Researcher: The target is a Nudix hydrolase domain-containing protein from Bacillales.

Target sequence: MKTFFDNNGHQVDFSSKDEFGDAWHVLVLTCWNGRWVVTRHKVRGLEFPGGKREKGETIEEAAVREVYEETGGKVDKLLYLGQYRVHAVSGPFIKSIYFAELTELVRKDDYLETEGPVLLDKLPDHLKTDSRYSFIMRDEVIPLSIDRLRQILPDCKSYQ

Starting minibinder: NKSKPMTEDAKKELEELDKKMGKLKVEILKKKENGEDKTEIQEEYQKLLKRKEEILIEYGQFRI

In silico complex, binder last:
């Protein structure tokens, strides 16, 4: 388990194990044809897809649904990477982290709060200080998730 | 809640909060390493963090 502060000043715990309990939120490191797929949130900036579980939905179903809603991506493979817990003043919350490989990226008429998918060959070298990216992209969560992904899939090039 | 653009006043307040919180984080870590009492500065940090959360929620930037 690793502990750090996020870009908003909250304490965060990260684990590659399922040890923080039931997650009601998901973050999905999304890939299509060897490129990262992020969303362009109109206010927050560039960020991986994610969101809250709906009633009756598994966390994996939420991951698939959020990727499709926000990017038009159809998930082929979904791989668990771990969890992180954010110690908000209003109460802690838990996000499960997945890697999603897409078979298809369908153009949609409406992406709601975003301007749709953005394809990246590589994440920037200094992501933590890159203001184009949402605060959720700019702490240790993303690098730790990619490190875990490289442990599981050591030969894939898209994981920079 | 839907996201909305921050006012200049809100951006300025966040910048001031971030500066104060950054200084307190350094002091908390020093006291922890030295085994010193950090209760008072932790309480101050939590008050600033609570105010920051309120601003982020108001503008739809506190994504859960």
């Amino acid at each position: 388990m690793k502990t750090f502060f996020d870009n908003n000043g909250h304490q965060v715990d990260f684990s590659s194990k399922d040890e923080f309990g039931d997650a009601w939120h998901v973050l999905v490191l999304t890939c299509w044809n060897g490129r990262w797929v992020v969303t362009r949130h109109k206010v927050r900036g560039l960020e991986f897809p994610g969101g809250k579980r709906e009633k009756g939905e598994t966390i994996e179903e939420a991951a698939v649904r959020e990727v499709y809603e926000e990017t038009g991506g159809k998930v082929d493979k979904l791989l668990y990477l771990g969890q992180y817990r954010v110690h908000a003043v209003s109460g802690p919350f838990i996000k499960s982290i997945y890697f999603a490989e897409l078979t298809e990226l369908v153009r949609k008429d409406d992406y709601l709060e975003t301007e749709g998918p953005v394809l990246l060959d590589k994440l920037p070298d200094h992501l933590k200080t890159d203001s184009r990216y949402s605060f959720i992209m700019r702490d240790e969560v993303i690098p730790l998730s990619i490190d875990r992904l490289r442990q599981i899939l050591p030969d894939c090039k898209s994981y920079q | 809640n839907k996201s909305k653009p921050m006012t200049e006043d809100a951006k300025k307040e966040l910048e001031e909060l971030d500066k104060k919180m950054g200084k307190l984080k350094v002091e908390i870590l020093k006291k922890k390493e030295n085994g010193e009492d950090k209760t008072e500065i932790q309480e101050e940090y939590q008050k600033l963090l609570k105010r920051k959360e309120e601003i982020l929620i108001e503008y739809g930037q506190f994504r859960i």

Modeller: Every structure and outcome here is predicted, and none rests on binding measurements.

Researcher: The first trial is L49T. Binder Leu49, in helix 2, rests against target His10 and Val89. Is the substitution deleterious to binding?

Modeller: Yes, it is predicted to be deleterious, and the starting design remains the baseline. No reliable bound arrangement emerges. Threonine is shorter, more polar and less suited to a helix, so it probably cannot fill leucine's place.

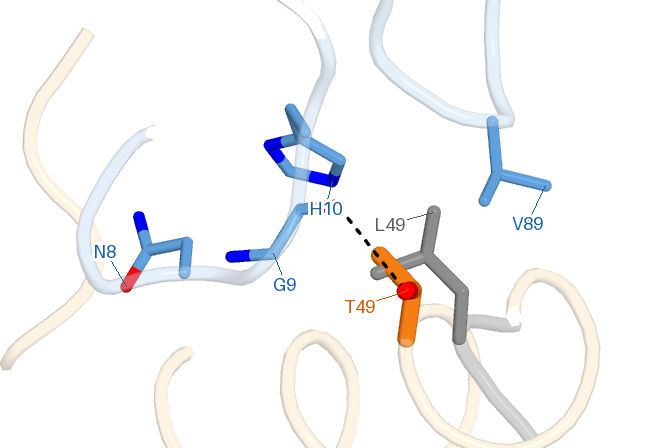
L49T near target His10 and Val89, with the old side chain gray, the new one orange and target residues blue. Each close-up shows one of several predicted models, with close polar atoms joined by dashes; only those that persist from model to model count as bonds in the text.

Researcher: Binder Arg63, in the C-terminal loop, forms a salt bridge with target Glu47 and contacts Arg44 and Ile136, with the positive charges of Arg44 and Lys95 close by. Would R63F hurt the binder's grip?

Modeller: No, it is predicted to improve it greatly, and it becomes the baseline. Phe63 lies against target Phe93. Target Arg44 gains a hydrogen bond from binder Ser3 and contacts with binder Gln61 and Ile64. Relieving charge repulsion and adding aromatic packing probably outweigh the lost salt bridge.

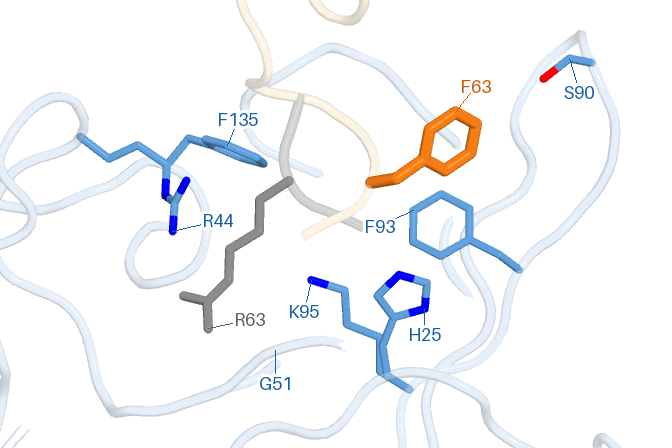
R63F with target Arg44, Phe93 and Lys95.

Researcher: Comment on whether K4D/F63Y/I64M favours or disfavours binding. In the binder's terminal loops, Lys4 grazes target Val43, Phe63 meets Phe93, and Ile64 contacts Arg44, Phe135 and Ile136 while its backbone hydrogen-bonds to Lys95.

Modeller: It is predicted to do neither, so the baseline stays. Tyr63 hydrogen-bonds to target Asp6 and contacts Val86, Phe93, Lys95, Phe135 and Ile136. Met64 touches target Arg44, and its backbone bonds to His25. Asp4 has no lasting partner, and binder Ser3 and Gln61 lose contacts. Gains and losses may cancel, but the individual effects cannot be separated.

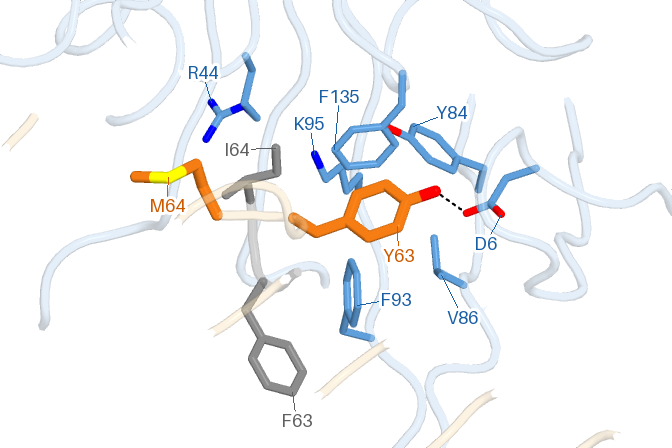
F63Y and I64M with target Asp6, Arg44, Phe93 and Lys95.

Researcher: Binder Ser3 touches target Val43 and hydrogen-bonds to Arg44. In helix 1, Met21 brushes target Asn8 and Gly9, and Lys25 lies on Phe5. Is S3D/M21K/K25L deleterious?

Modeller: Yes, severely so in the prediction, and it is dropped. The binder has no dependable placement, which leaves no new contacts to interpret and no way to blame any one substitution.

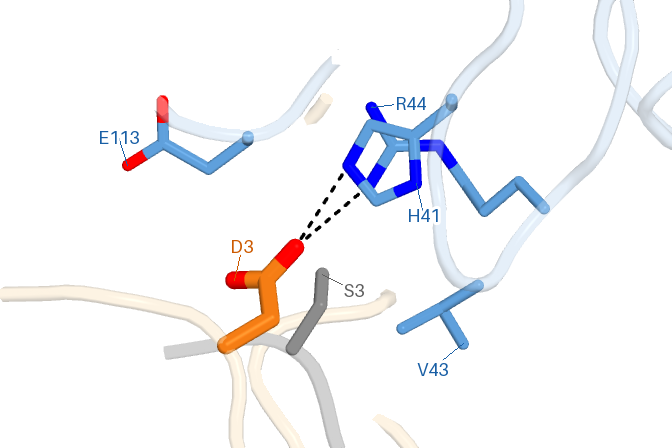
S3D with target Val43 and Arg44.

Researcher: In the baseline, binder Leu49 contacts target Gly9, His10 and Val89. Would L49F weaken the grip?

Modeller: Yes, binding is expected to be much weaker, and leucine stays. The complex cannot be modelled with confidence. Hydrophobicity alone seems insufficient here, perhaps because a broad, rigid ring does not fit the space.

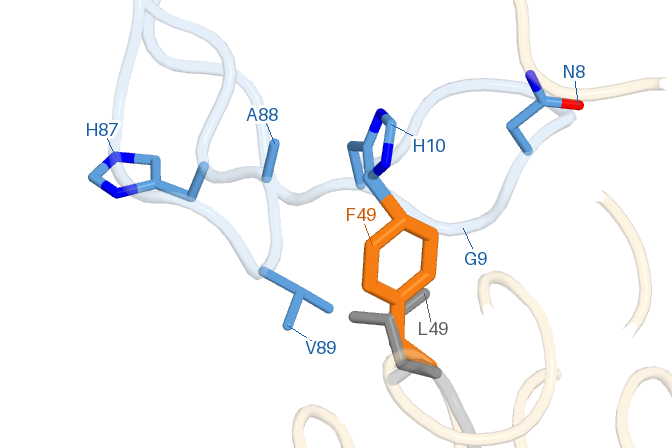
L49F with target Gly9, His10 and Val89.

Researcher: Binder Lys52, in helix 2, lies along target Asn8 and hydrogen-bonds to its backbone. Does K52M favour or disfavour binding?

Modeller: It disfavours predicted binding and is not kept. Met52 makes only a glancing contact with target Asn8. Methionine offers a long side chain but cannot donate a hydrogen bond, which probably accounts for the loss.

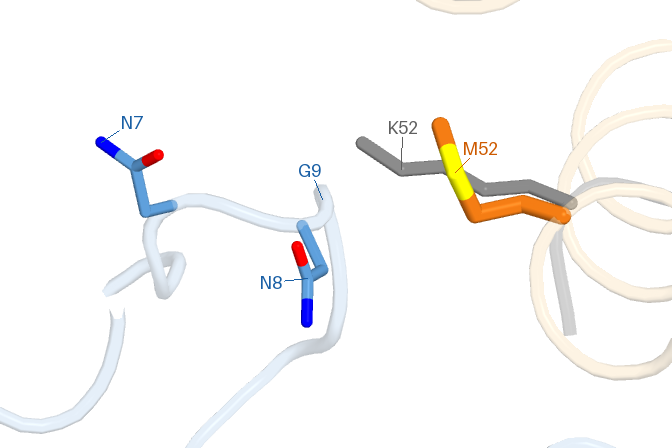
K52M beside target Asn7, Asn8 and Gly9.

Researcher: Is L49A deleterious? It replaces the binder leucine that meets target Gly9, His10 and Val89.

Modeller: Yes, the predicted loss is large, and the baseline stands. No trustworthy binding mode appears. Alanine suits a helix well, so the likelier problem is that its methyl group cannot supply leucine's packing.

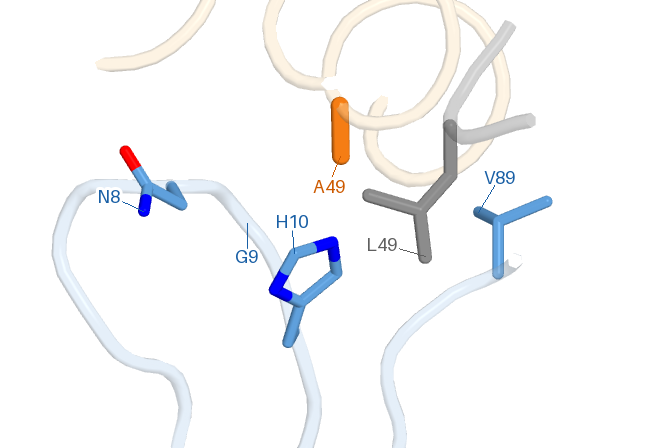
L49A with target Gly9, His10 and Val89.

Researcher: Binder Gly60, in the loop after helix 2, only skims target Arg44. Would G60P hurt the grip?

Modeller: Yes, modelled binding weakens, so glycine stays. Pro60 makes no consistent contact. The backbones of binder Gln61 and Phe62 gain hydrogen bonds to target Arg44 and Asn8, respectively, and Phe62 reaches Val43. However, binder Ser3 loses target Val43 and Arg44, and binder Leu56 leaves Asn8. Proline's restricted backbone may force the tail into a less favourable path.

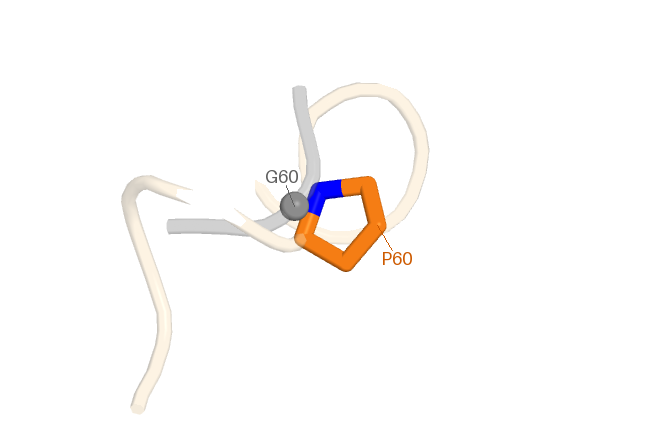
G60P, with no target residue close enough to be drawn.

Researcher: Comment on L49K, at the binder position facing target Gly9, His10 and Val89.

Modeller: It strongly disfavours predicted binding and is discarded, with no credible docked structure. Lysine is long enough, but it lacks leucine's branch and carries a charge that may be costly to bury. Together, the variants suggest that this site needs both leucine's shape and its nonpolar character.

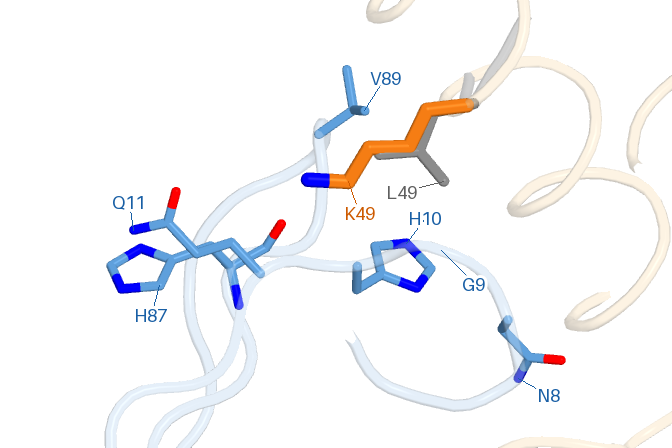
L49K laid onto the earlier design's pose, near target Gly9, His10 and Val89.

Researcher: Is L49A/K52R/E53Y deleterious? In binder helix 2, Leu49 meets target Gly9, His10 and Val89, and Lys52 bonds to the Asn8 backbone. Glu53 contacts target His10, Ala88 and Val89, hydrogen-bonding to His10 and the Val89 backbone.

Modeller: Yes, it is computed to be highly deleterious, and none of it carries forward. The binder's position is uncertain. L49A alone already caused a large loss, so this shows only that the accompanying substitutions do not rescue it.

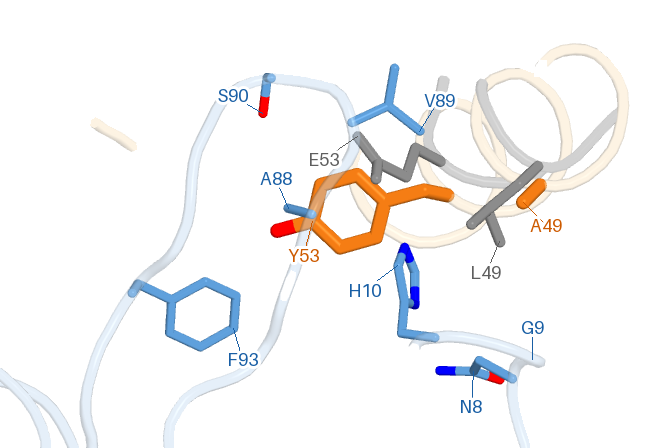
E53Y and L49A laid onto the earlier design's pose, near target His10, Ala88 and Val89.

Researcher: Would E53V hurt the grip? It replaces the binder glutamate that bonds to target His10 and the Val89 backbone.

Modeller: Yes, it is expected to weaken binding, and the baseline is unchanged. The binder adopts a different pose, with Val53 against target Val89. That nonpolar contact apparently cannot make up for the lost hydrogen bonds.

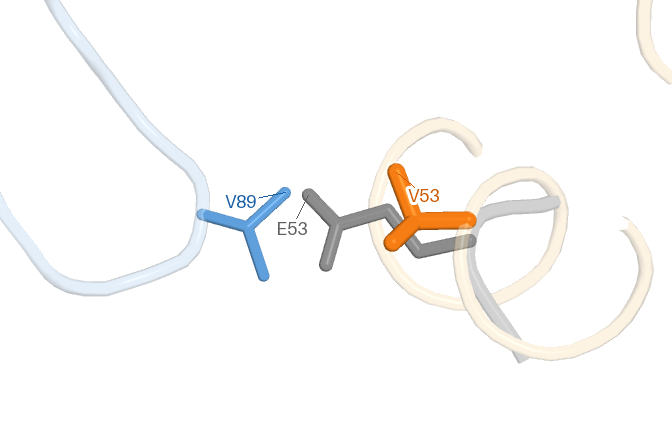
E53V near target Val89, with the old binder laid onto the new pose.

Researcher: Does E53S, at that same binder position linking target His10 and Val89, favour or disfavour binding?

Modeller: It heavily disfavours binding in the model and is set aside. The pose shifts, and Ser53 scarcely reaches target Val89. Binder Ile28 and Leu29 now meet target Phe5, and binder Lys32 meets Thr3, but binder Ser3 and Lys52 lose their hydrogen bonds. Serine is polar, yet probably too short to stand in for glutamate.

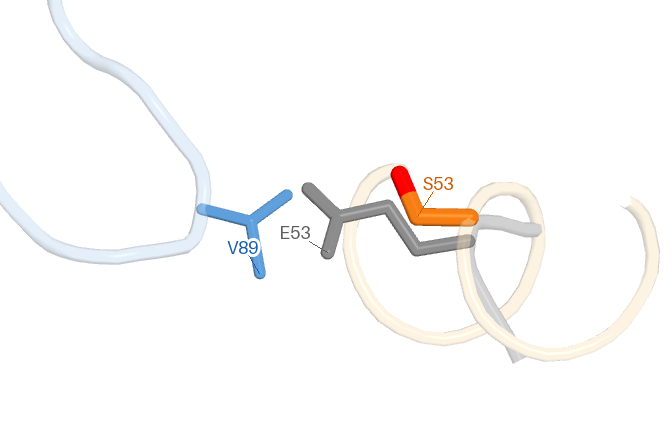
E53S near target Val89, with the old binder laid onto the new pose.

Researcher: Binder Lys25, in helix 1, rests on target Phe5. Is K25R deleterious?

Modeller: No, it is predicted to be advantageous and joins R63F in the baseline. Arg25 keeps the contact with target Phe5. Binder Phe63 gains target Val43, Arg44 and Phe135, while binder Ser3 loses Val43 and Arg44, and binder Leu56 loses Asn8. Arginine's flat, charged end may sit better against an aromatic ring, though the contacts do not clearly explain the gain.

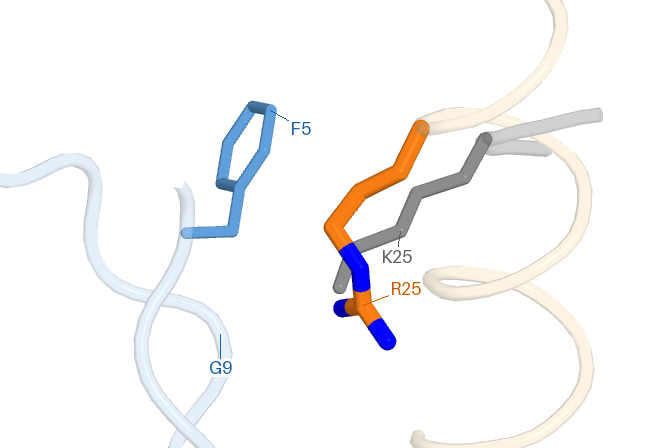
K25R with target Phe5 and Gly9.

Researcher: Binder Phe62, in the tail, now only lightly touches target His10 and Ala88. Would F62M hurt the grip?

Modeller: Yes, predicted binding weakens, and the baseline keeps phenylalanine. Met62 settles against target His10, and binder Ser3 and Leu56 regain Val43 and Asn8, respectively. Binder Phe63 loses target Val43 and Phe135, and binder Ile64 loses His25. The tail seems to rearrange, but these exchanges give no clear reason for the decline.

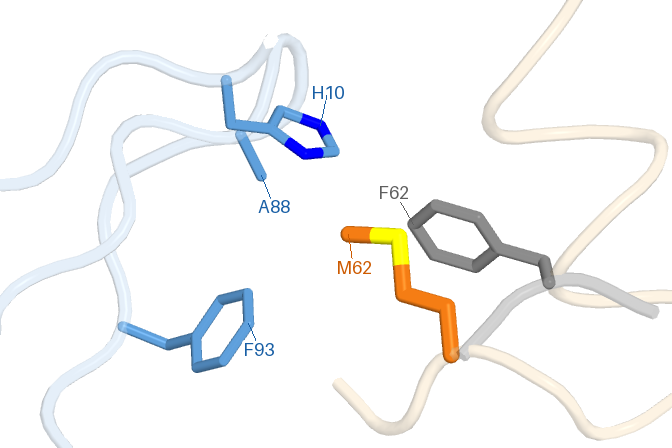
F62M with target His10, Ala88 and Phe93.

Researcher: Comment on E53T. In this baseline, binder Glu53 touches target Val89 and hydrogen-bonds to its backbone and to His10.

Modeller: It sharply disfavours predicted binding, so glutamate stays. No convincing complex forms in the model. Like valine and serine, threonine is short and uncharged, which suggests that the site depends on glutamate's reach and its carboxylate.

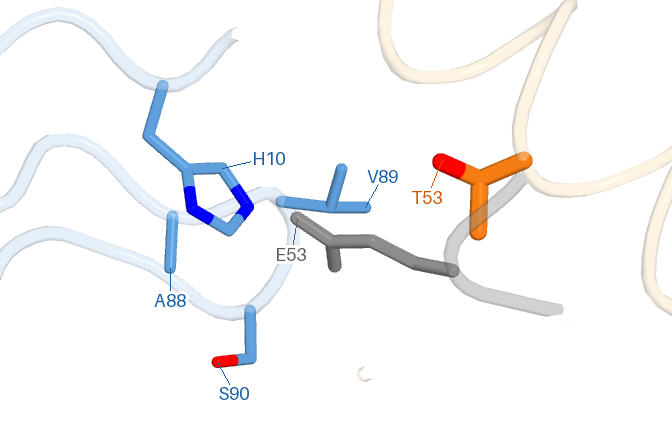
E53T with target His10, Ala88, Val89 and Ser90.

Researcher: Binder Gln61, in the tail, currently has no persistent target contact. Is Q61L deleterious?

Modeller: No, it is predicted to be neutral, and the baseline stays. Leu61 leans on target Arg44. Binder Lys2 reaches target Glu113, and binder Ser3 recovers Val43 and its bond to Arg44. Meanwhile, binder Phe63 loses target Val43, Arg44 and Phe135, so the changes may offset each other.

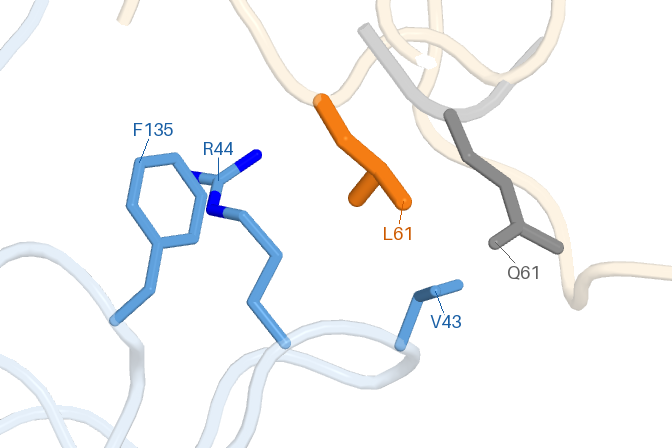
Q61L with target Val43, Arg44 and Phe135.

Researcher: Would Q61L/F62M/I64H hurt the grip? Binder Gln61 has no stable partner, and Phe62 grazes target His10 and Ala88. Binder Ile64 contacts target His25, Phe93 and Lys95, with a backbone hydrogen bond to Lys95.

Modeller: No, it is expected to improve it, and it becomes the baseline. Leu61 meets target Arg44, and Met62 meets His10. His64 hydrogen-bonds to target Lys95 and the backbones of Phe48 and Gly50, and nestles against Gly50, Gly51 and Ile136. Binder Lys2, Ser3 and Phe63 change contacts as they did with Q61L alone.

Separately, Q61L was predicted to be neutral and F62M harmful, so histidine's ability to both pack and hydrogen-bond is a plausible source of the gain. I64H never appears alone, however, and the substitutions may depend on one another.

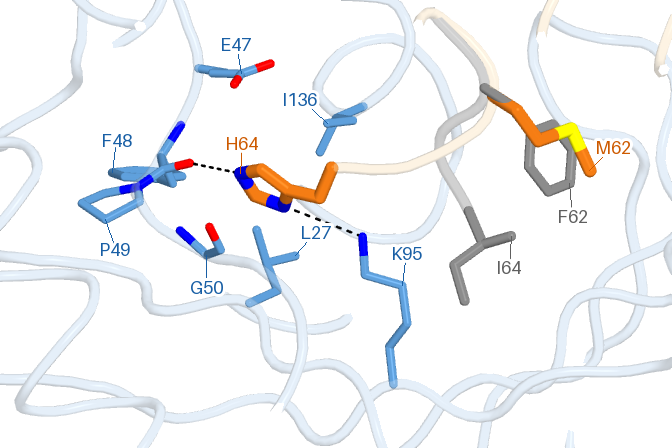
I64H and F62M near target Phe48, Gly50, Lys95 and Ile136, with the old binder laid onto the new pose.

Researcher: Which design is best overall?

Modeller: The one carrying K25R/Q61L/F62M/R63F/I64H. Its predicted binding is far better than the starting design's, and its interface is modelled with confidence.

Final sequence: NKSKPMTEDAKKELEELDKKMGKLRVEILKKKENGEDKTEIQEEYQKLLKRKEEILIEYGLMFH

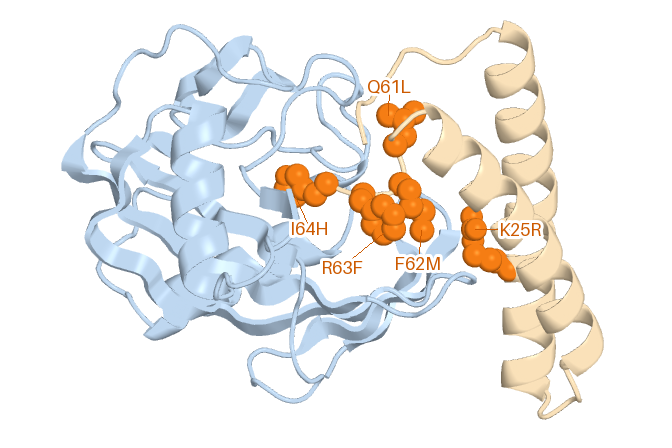
The whole final complex, with the target pale blue, the binder pale orange and side chains that differ from the start as orange spheres.

Researcher: What does this target want from a binder?

Modeller: The predictions favour keeping helix 2's contacts: nonpolar Leu49 against target His10 and Val89, Lys52 donating a hydrogen bond to the Asn8 backbone, and Glu53 bonding to His10, Val89 and, in the final design, Ser90. At target Phe5, they prefer arginine to lysine at binder position 25. Binder Tyr45 also touches that ring, but was never varied.

In the tail, they favour an aromatic residue at binder position 63 near target Phe93, and the combination of Leu61, Met62 and His64, whose histidine reaches target backbone groups and Lys95.

They argue against smaller, bulkier or charged replacements for binder Leu49, short side chains at 53, removing the donor at 52, proline at 60, methionine at 62 on its own, and a positive charge at 63 beside target Arg44 and Lys95.